Interviewer: The starting design is a nanobody against a tetratricopeptide repeat protein from a Marinimicrobia bacterium.

The target sequence is MSKEINKINELLKIYPQDVVLMISLAQAYFDNKDYQKAVDTSREILQINPDYSVAYRILGRALVKTEELTDAIKTYKKGIVVAGKNGDLQVAKEMTVFLGRLEKN

The starting nanobody is QVQLVESGGGLVQPGGSLRLSCAASRSLSDMLIMGWYRQAPGKERESVASHLRSGSALYADSVKGRFTISRDNAKNTVYLQMNSLKPEDTAVYYCTTEAEDEDPASWGQGTQVTVSS

The predicted pose of the binder on its target:
Amino acid sequence: MSKEINKINELLKIYPQDVVLMISLAQAYFDNKDYQKAVDTSREILQINPDYSVAYRILGRALVKTEELTDAIKTYKKGIVVAGKNGDLQVAKEMTVFLGRLEKN
Amino acid sequence: QVQLVESGGGLVQPGGSLRLSCAASRSLSDMLIMGWYRQAPGKERESVASHLRSGSALYADSVKGRFTISRDNAKNTVYLQMNSLKPEDTAVYYCTTEAEDEDPASWGQGTQVTVSS
């Protein structure tokens, strides 16, 4: 893993706050099972662009993995609203499924 | 460094489609994150799409649902399928790929995409 994450971080030194590179970093952390860093990175993205639907999906999934379920539920609820406003129907559907799984427990 | 050549740009009407290609000088199976960037006149270069080694594809909000990044390892080529093109997509498009032990790749010449009536 860490080689790709290292390269994304190098690119972010050149292109600070590039949203696609930042979301790529969050996804790469998640894929590498570094869930706390995926959480932290996703929150940074949402500080820059609170309307970026995919960041809510990654954040919510990562929060589940860190067992922060109350925050995961809040994240999915907000993410579904944002994705709906943006017309991101697939992302909204995914988060709706994830939210449903958490609320059935 | 990996050498990259972009192609497939052109003039297209709004609503049209183009497929950009990025030929790499070495095997894409050795590459890490790959991406497409664009630069419109008078604007800074911005990332459009990325493709992680895991297979995940990420997109700027402005192109999500319209653009698809993919790779074809057999042809050492990265693609950007652009559908439902808008005048705002007019830009020079550049691809990147990153190798493990190299500095970030230098920009190539790019390929011009012009969306106009």

How does it sit?

Designer: Every structure and effect here is computed rather than measured. Numbering is sequential along each chain, with no antibody scheme. The binder's CDR1 residues L32 and I33 together cover target K3, E4, K7 and I8, while CDR3 reaches target K3, K7, L11 and I14. In CDR2, L52 and L58 rest on the target helix spanning I23 to A28, and nearby serines hydrogen-bond to target S24 and D31.

Interviewer: The first round mutates the binder from S to F at position 29, I to F at 33, L to F at 58 and P to G at 104. Is my colleague right that it binds more poorly?

Designer: Yes, far more poorly, by prediction. Binder I33, L58 and P104 all start out against the target. The variant has no reliable pose, so I cannot single out a cause.

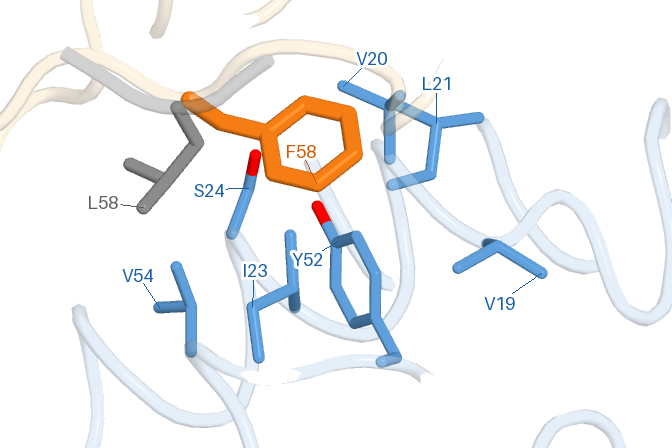
L to F at position 58, overlaid on the earlier pose near target I23 and S24, with the old side chain gray, the new orange and target residues blue. Only one of the repeated predictions is pictured each time, with dashes for its possible hydrogen bonds; the text counts only contacts that most of the models share.

Interviewer: Might I to V at position 33, S to R at 56, L to A at 58 and A to D at 99 make a weaker binder?

Designer: Yes, a far weaker one is predicted, with no dependable placement. Shrinking binder I33 and L58 may leave gaps against two target helices, and S56's hydrogen bond to target D31 is also at stake.

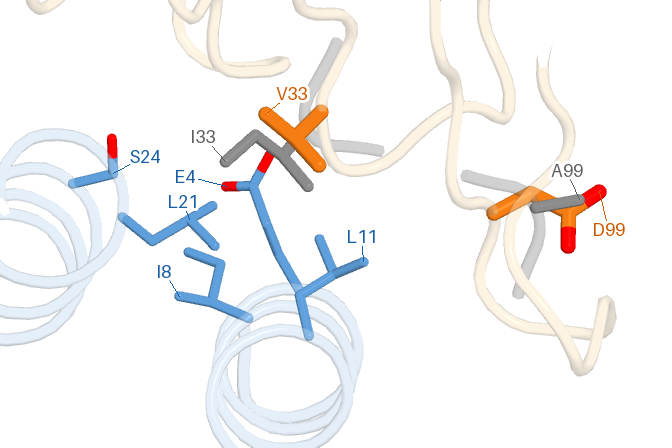
I to V at position 33 and A to D at 99, overlaid on the earlier pose with target E4 and I8.

Interviewer: Rate L to K at position 32, S to Q at 54, L to V at 58 and Y to D at 59.

Designer: Very harmful, the prediction says, and the pose is uncertain. Binder L32 lies against target K3 and K7, which might repel another lysine.

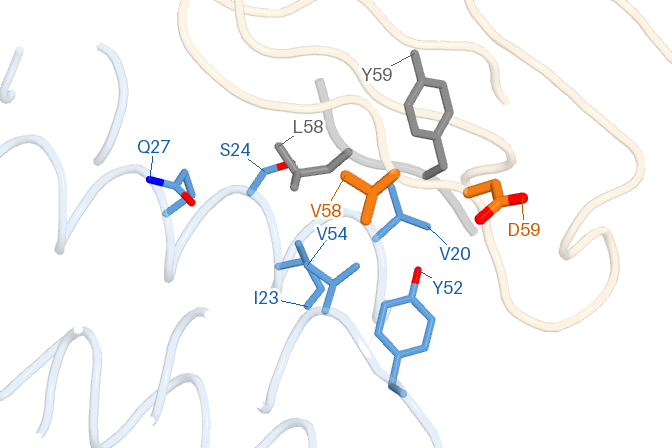
L to V at position 58 and Y to D at 59, with target I23 and Y52.

Interviewer: If built, would L to F at position 32, S to D at 56, E to G at 102 and P to I at 104 beat the start?

Designer: Probably not; it is predicted to fall far short. No clear pose emerges, but binder S56 hydrogen-bonds to target D31, and an aspartate there could bring like charges together.

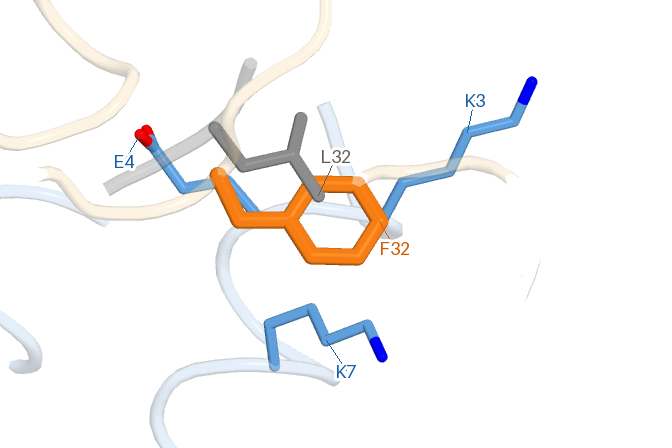
L to F at position 32, overlaid on the earlier pose near target K3, E4 and K7.

Interviewer: Next come L to Y at position 58, Y to L at 59, A to Q at 99 and P to I at 104. My colleague expects poorer binding. Do you?

Designer: Yes, predicted binding is far poorer, without a trustworthy pose. Binder Y59 and A99 bond to target Y52 and K7 through backbone atoms that their replacements also have, so those contacts don't explain it.

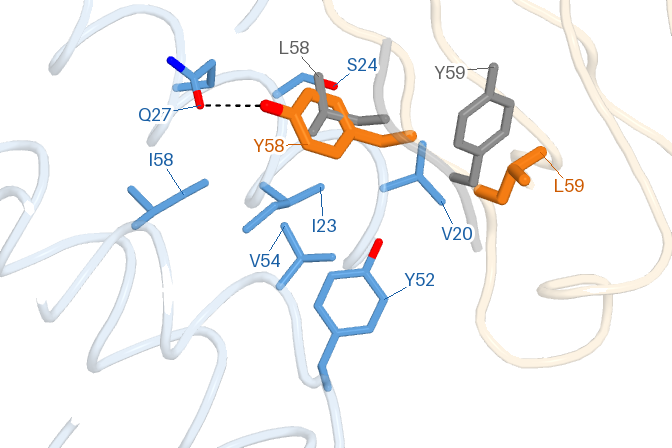
L to Y at position 58 and Y to L at 59, with target Q27 and Y52.

Interviewer: I wonder whether S to G at position 50, L to I at 52, Y to H at 59 and P to G at 104 weaken binding.

Designer: Yes, severely in the prediction, leaving the placement unresolved. Glycine removes the hydroxyl that binder S50 offers target S24, and two new glycines may loosen the loops.

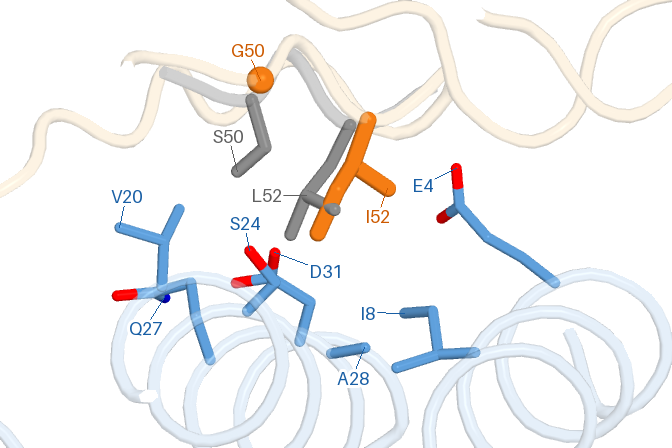
L to I at position 52 and S to G at 50, overlaid on the earlier pose near target S24 and Q27.

Interviewer: How do you rate I to V at position 33, R to L at 53, D to N at 103 and P to I at 104?

Designer: Most likely very harmful, as modelled. Binder I33 and R53 both hold target E4 through their backbones. The mutations might disturb that arrangement, but there is no credible pose to check.

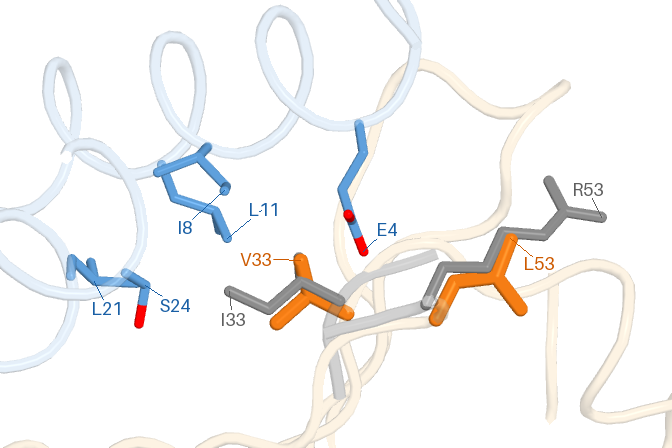
I to V at position 33 and R to L at 53, overlaid on the earlier pose near target E4 and I8.

Interviewer: Would a variant with L to F at position 58 and E to D at 100 beat the start?

Designer: Most likely, yes; it is predicted to bind better. Binder F58 keeps leucine's contacts with target I23, S24 and Q27 and adds V54 and I58, suggesting that the larger ring spans a hydrophobic patch between helices. Binder D100 keeps the salt bridge to target K3 with less packing. Elsewhere, binder Y37 gains target Y15 and binder L52 gains target S24, while binder S56 leaves target Q27. Neither mutation is tested alone, and both carry forward.

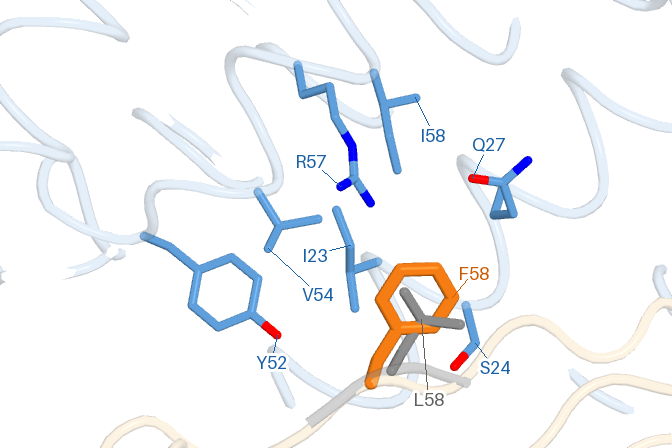
L to F at position 58, with target I23, S24, Q27, V54 and I58.

Interviewer: Take L to G at position 32 and R to F at 53. Is that poorer than the best design so far, as my colleague thinks?

Designer: Yes, far poorer by prediction, with no settled pose. Glycine deletes the side chain lying on target K3, E4 and K7, though the new phenylalanine may share the blame.

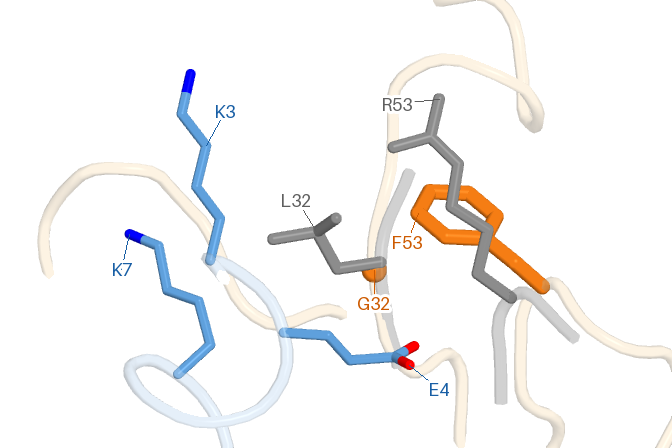
L to G at position 32 and R to F at 53, overlaid on the earlier pose near target K3, E4 and K7.

Interviewer: Could you tell me whether L to F at position 52 and E to Y at 98 make it weaker?

Designer: Yes, much weaker binding is expected. Binder L52 nestles among target E4, S24, Q27 and A28, where a ring may not fit. Without a reliable pose, that remains a guess.

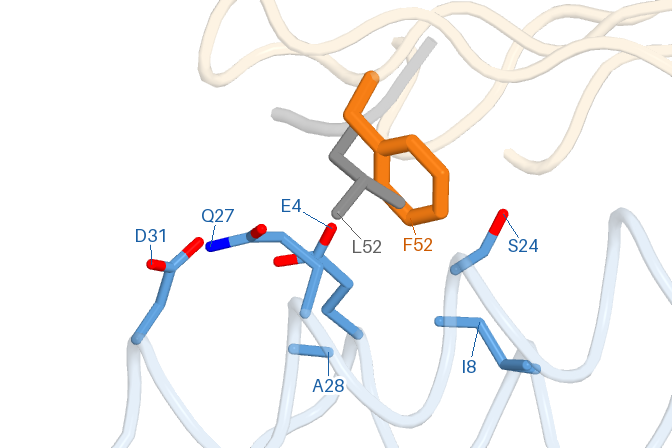
L to F at position 52, with target E4, S24, Q27 and A28.

Interviewer: Rate L to V at position 32, S to N at 50, L to E at 52 and Y to R at 59.

Designer: Very harmful, by prediction, and no convincing complex forms. Glutamate puts a charge where binder L52 meets target E4, so repulsion is one plausible contributor.

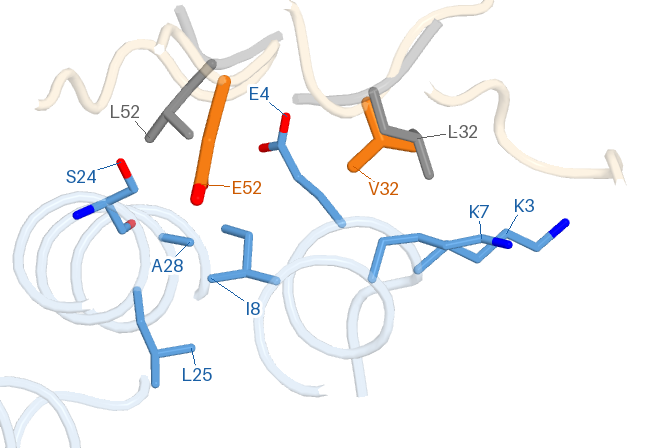
L to E at position 52 and L to V at 32, overlaid on the earlier pose near target E4 and A28.

Interviewer: Would I to L at position 33, A to T at 57, E to L at 98 and D to E at 100 beat the best design so far?

Designer: Probably not; they are predicted to be about even. Binder L98 adds contact with target L11, and binder E100 adds a backbone hydrogen bond to target K7. Binder L33 still touches target I8 but loses the backbone bond to E4, while binder T57 makes no lasting contact. Gains and losses may cancel, and nothing is kept.

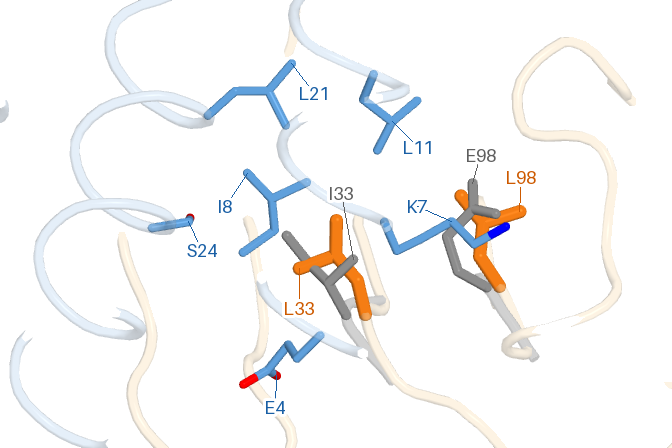
I to L at position 33 and E to L at 98, with target E4, I8 and L11.

Interviewer: For L to E at position 32, F to I at 58, A to L at 99 and D to T at 103, my colleague suspects poorer binding. Is that so?

Designer: Yes, far poorer as computed. Isoleucine at binder position 58 picks up target V20 but loses Q27, V54 and I58, and binder E32 loses target K7. The ring's reach probably matters.

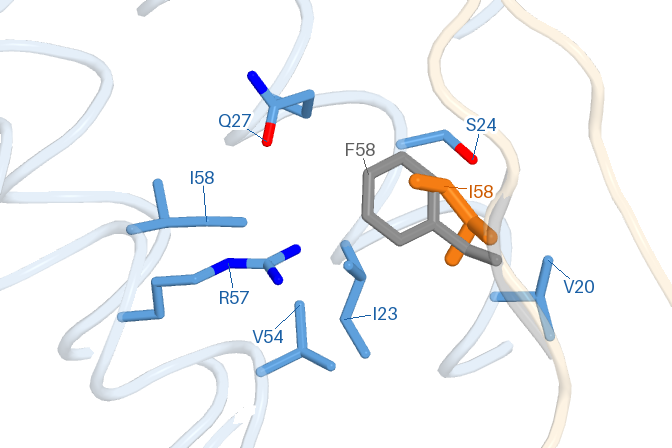
F to I at position 58, with target V20, Q27, V54 and I58.

Interviewer: Might M to A at position 34, E to F at 98, D to E at 103 and A to P at 105 make a weaker binder?

Designer: Not weaker; stronger, in fact, by prediction. Binder F98 lies against target K7 and L11, where the glutamate reaches only K7. A ring plausibly suits leucine and lysine's hydrocarbon stem. Binder A34 has no stable target contact, and E103 and P105 only graze the surface, but they could shape the loops. All four carry forward, with the credit undivided.

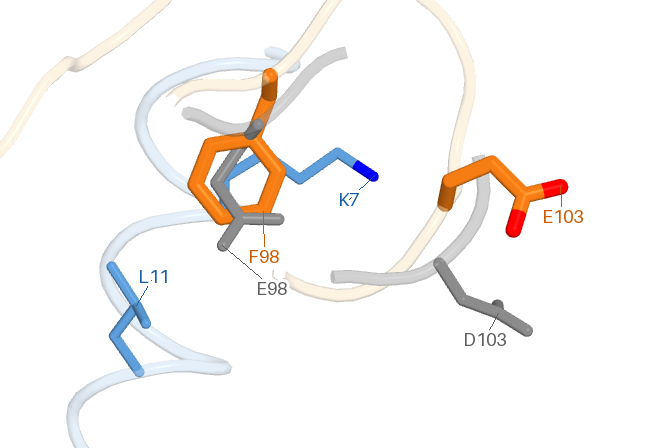
E to F at position 98 and D to E at 103, with target K7 and L11.

Interviewer: How would you rate R to S at position 53 and E to D at 103?

Designer: Most likely neutral, as modelled. Binder S53 keeps the backbone bond to target E4 and adds a side-chain one, while binder D103 sits near the like charge of target E10. These may offset each other, and neither is kept.

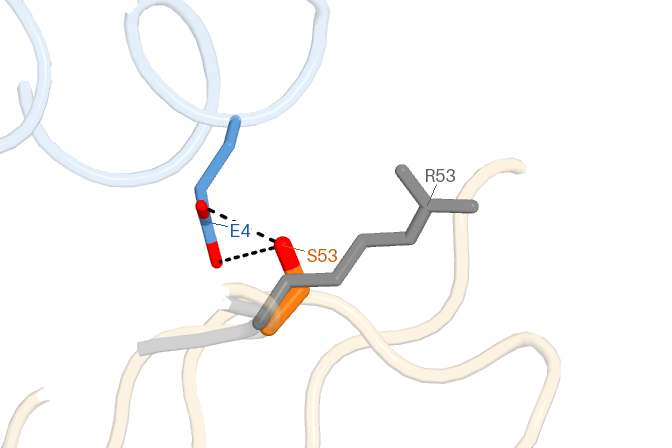
R to S at position 53, with target E4.

Interviewer: If built, would L to R at position 32, F to V at 98, E to I at 102 and E to Y at 103 beat the best design so far?

Designer: Probably not; it is expected to fall far short, with its placement in doubt. Adding arginine and removing two acids may suit target K3 and K7 poorly, and valine offers target L11 less surface.

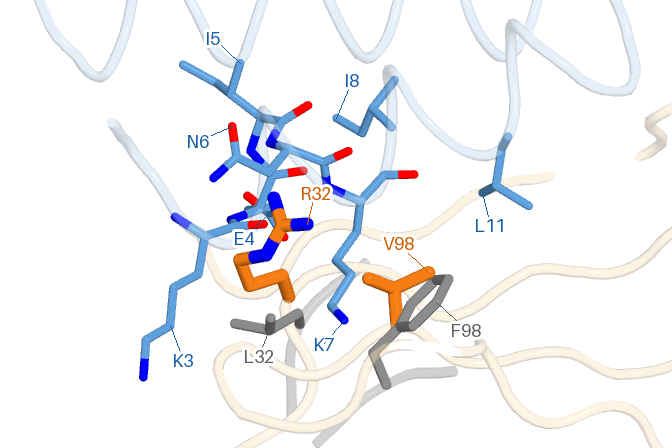
L to R at position 32 and F to V at 98, overlaid on the earlier pose near target K3, K7 and L11.

Interviewer: Consider F to Y at position 58, D to E at 100, D to Y at 101 and E to Y at 103. Is my colleague right to expect poorer binding?

Designer: Yes, the predicted loss is large, and no firm pose remains. Tyrosine's hydroxyl may be unwelcome beside target V54 and I58, but CDR3 also loses two negative charges.

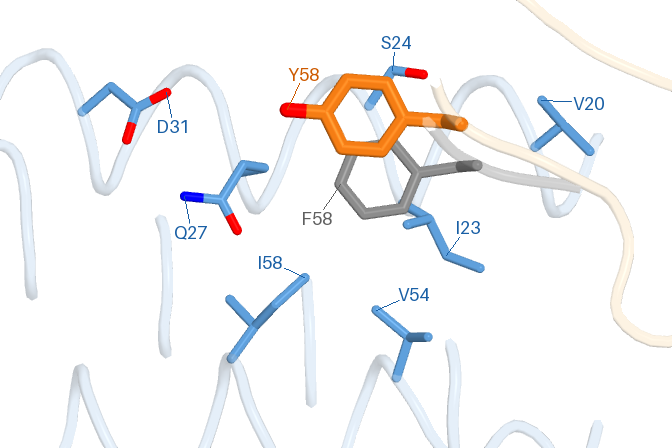
F to Y at position 58, with target I23, V54 and I58.

Interviewer: I wonder whether L to N at position 32, I to F at 33, F to N at 98 and D to E at 100 weaken it.

Designer: Yes, it is predicted to be weaker. Binder F33 reaches target K7, L11 and L21 as well as I8, but gives up the backbone bond to E4. Binder N32 and E100 lose target K3, binder N98 loses target L11, and binder E102 no longer bonds to target K7. The extra packing apparently cannot compensate.

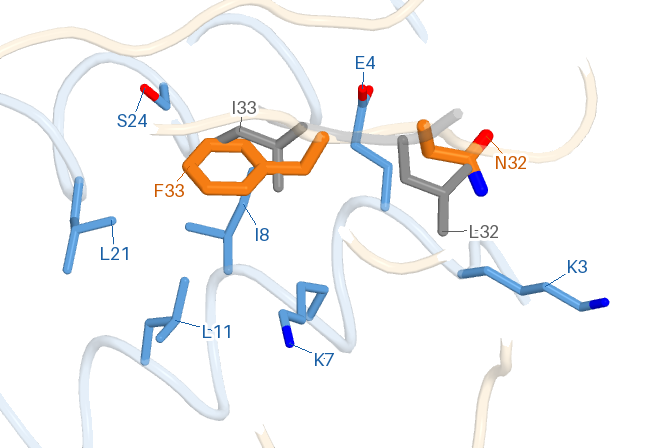
I to F at position 33 and L to N at 32, with target E4, I8 and L21.

Interviewer: Rate L to Y at position 32, L to N at 52, F to W at 98 and D to E at 101.

Designer: Very harmful, the prediction suggests. Binder Y32 keeps leucine's contacts, W98 adds target L21, and binder E101 takes over E102's backbone bond to target K7. But binder N52 only brushes target E4 and Q27, binder I33 loses its bond to target E4, and binder F58 loses target I58. The whole face may sit less snugly.

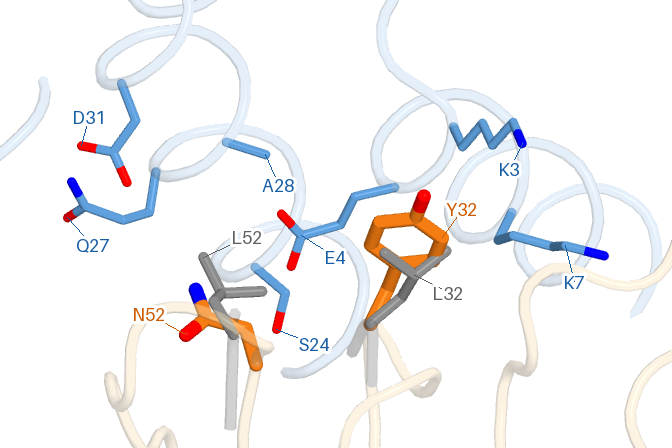
L to N at position 52 and L to Y at 32, with target K3, E4 and Q27.

Interviewer: Which design is best overall?

Designer: The one from round 14, predicted to bind far better than the start, in a confidently modelled pose. It carries A34, F58, F98, D100, E103 and P105.

Its sequence is QVQLVESGGGLVQPGGSLRLSCAASRSLSDMLIAGWYRQAPGKERESVASHLRSGSAFYADSVKGRFTISRDNAKNTVYLQMNSLKPEDTAVYYCTTFADDEEPPSWGQGTQVTVSS

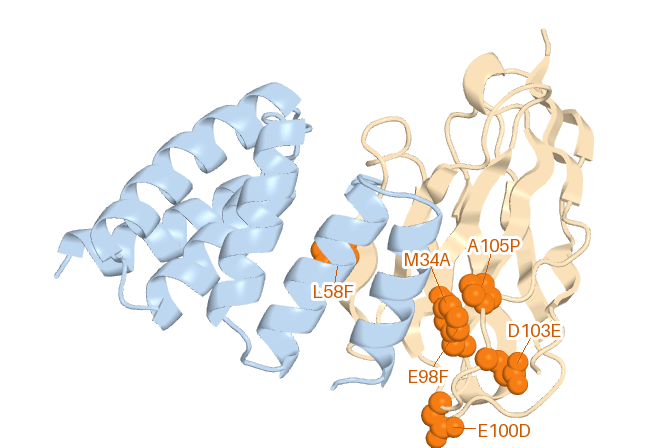
The whole final complex, target pale blue and binder pale orange, with side chains that differ from the start as orange spheres.

Interviewer: What does this target want from a binder?

Designer: The predictions favor phenylalanine at binder position 58, spanning target I23 to V54 and I58, and at position 98, against target K7 and L11. They favor keeping binder L32, I33 and L52 around target E4, and an acidic residue at position 100 beside target K3. Small polar side chains complete the face, with binder S47, S50 and S54 hydrogen-bonding to target D18, S24 and D31, respectively.

They disfavor replacing the leucines at positions 32 and 52, putting tyrosine or a smaller side chain at 58, and placing like charges together. Because the mutations always come in groups, each of these preferences is an inference.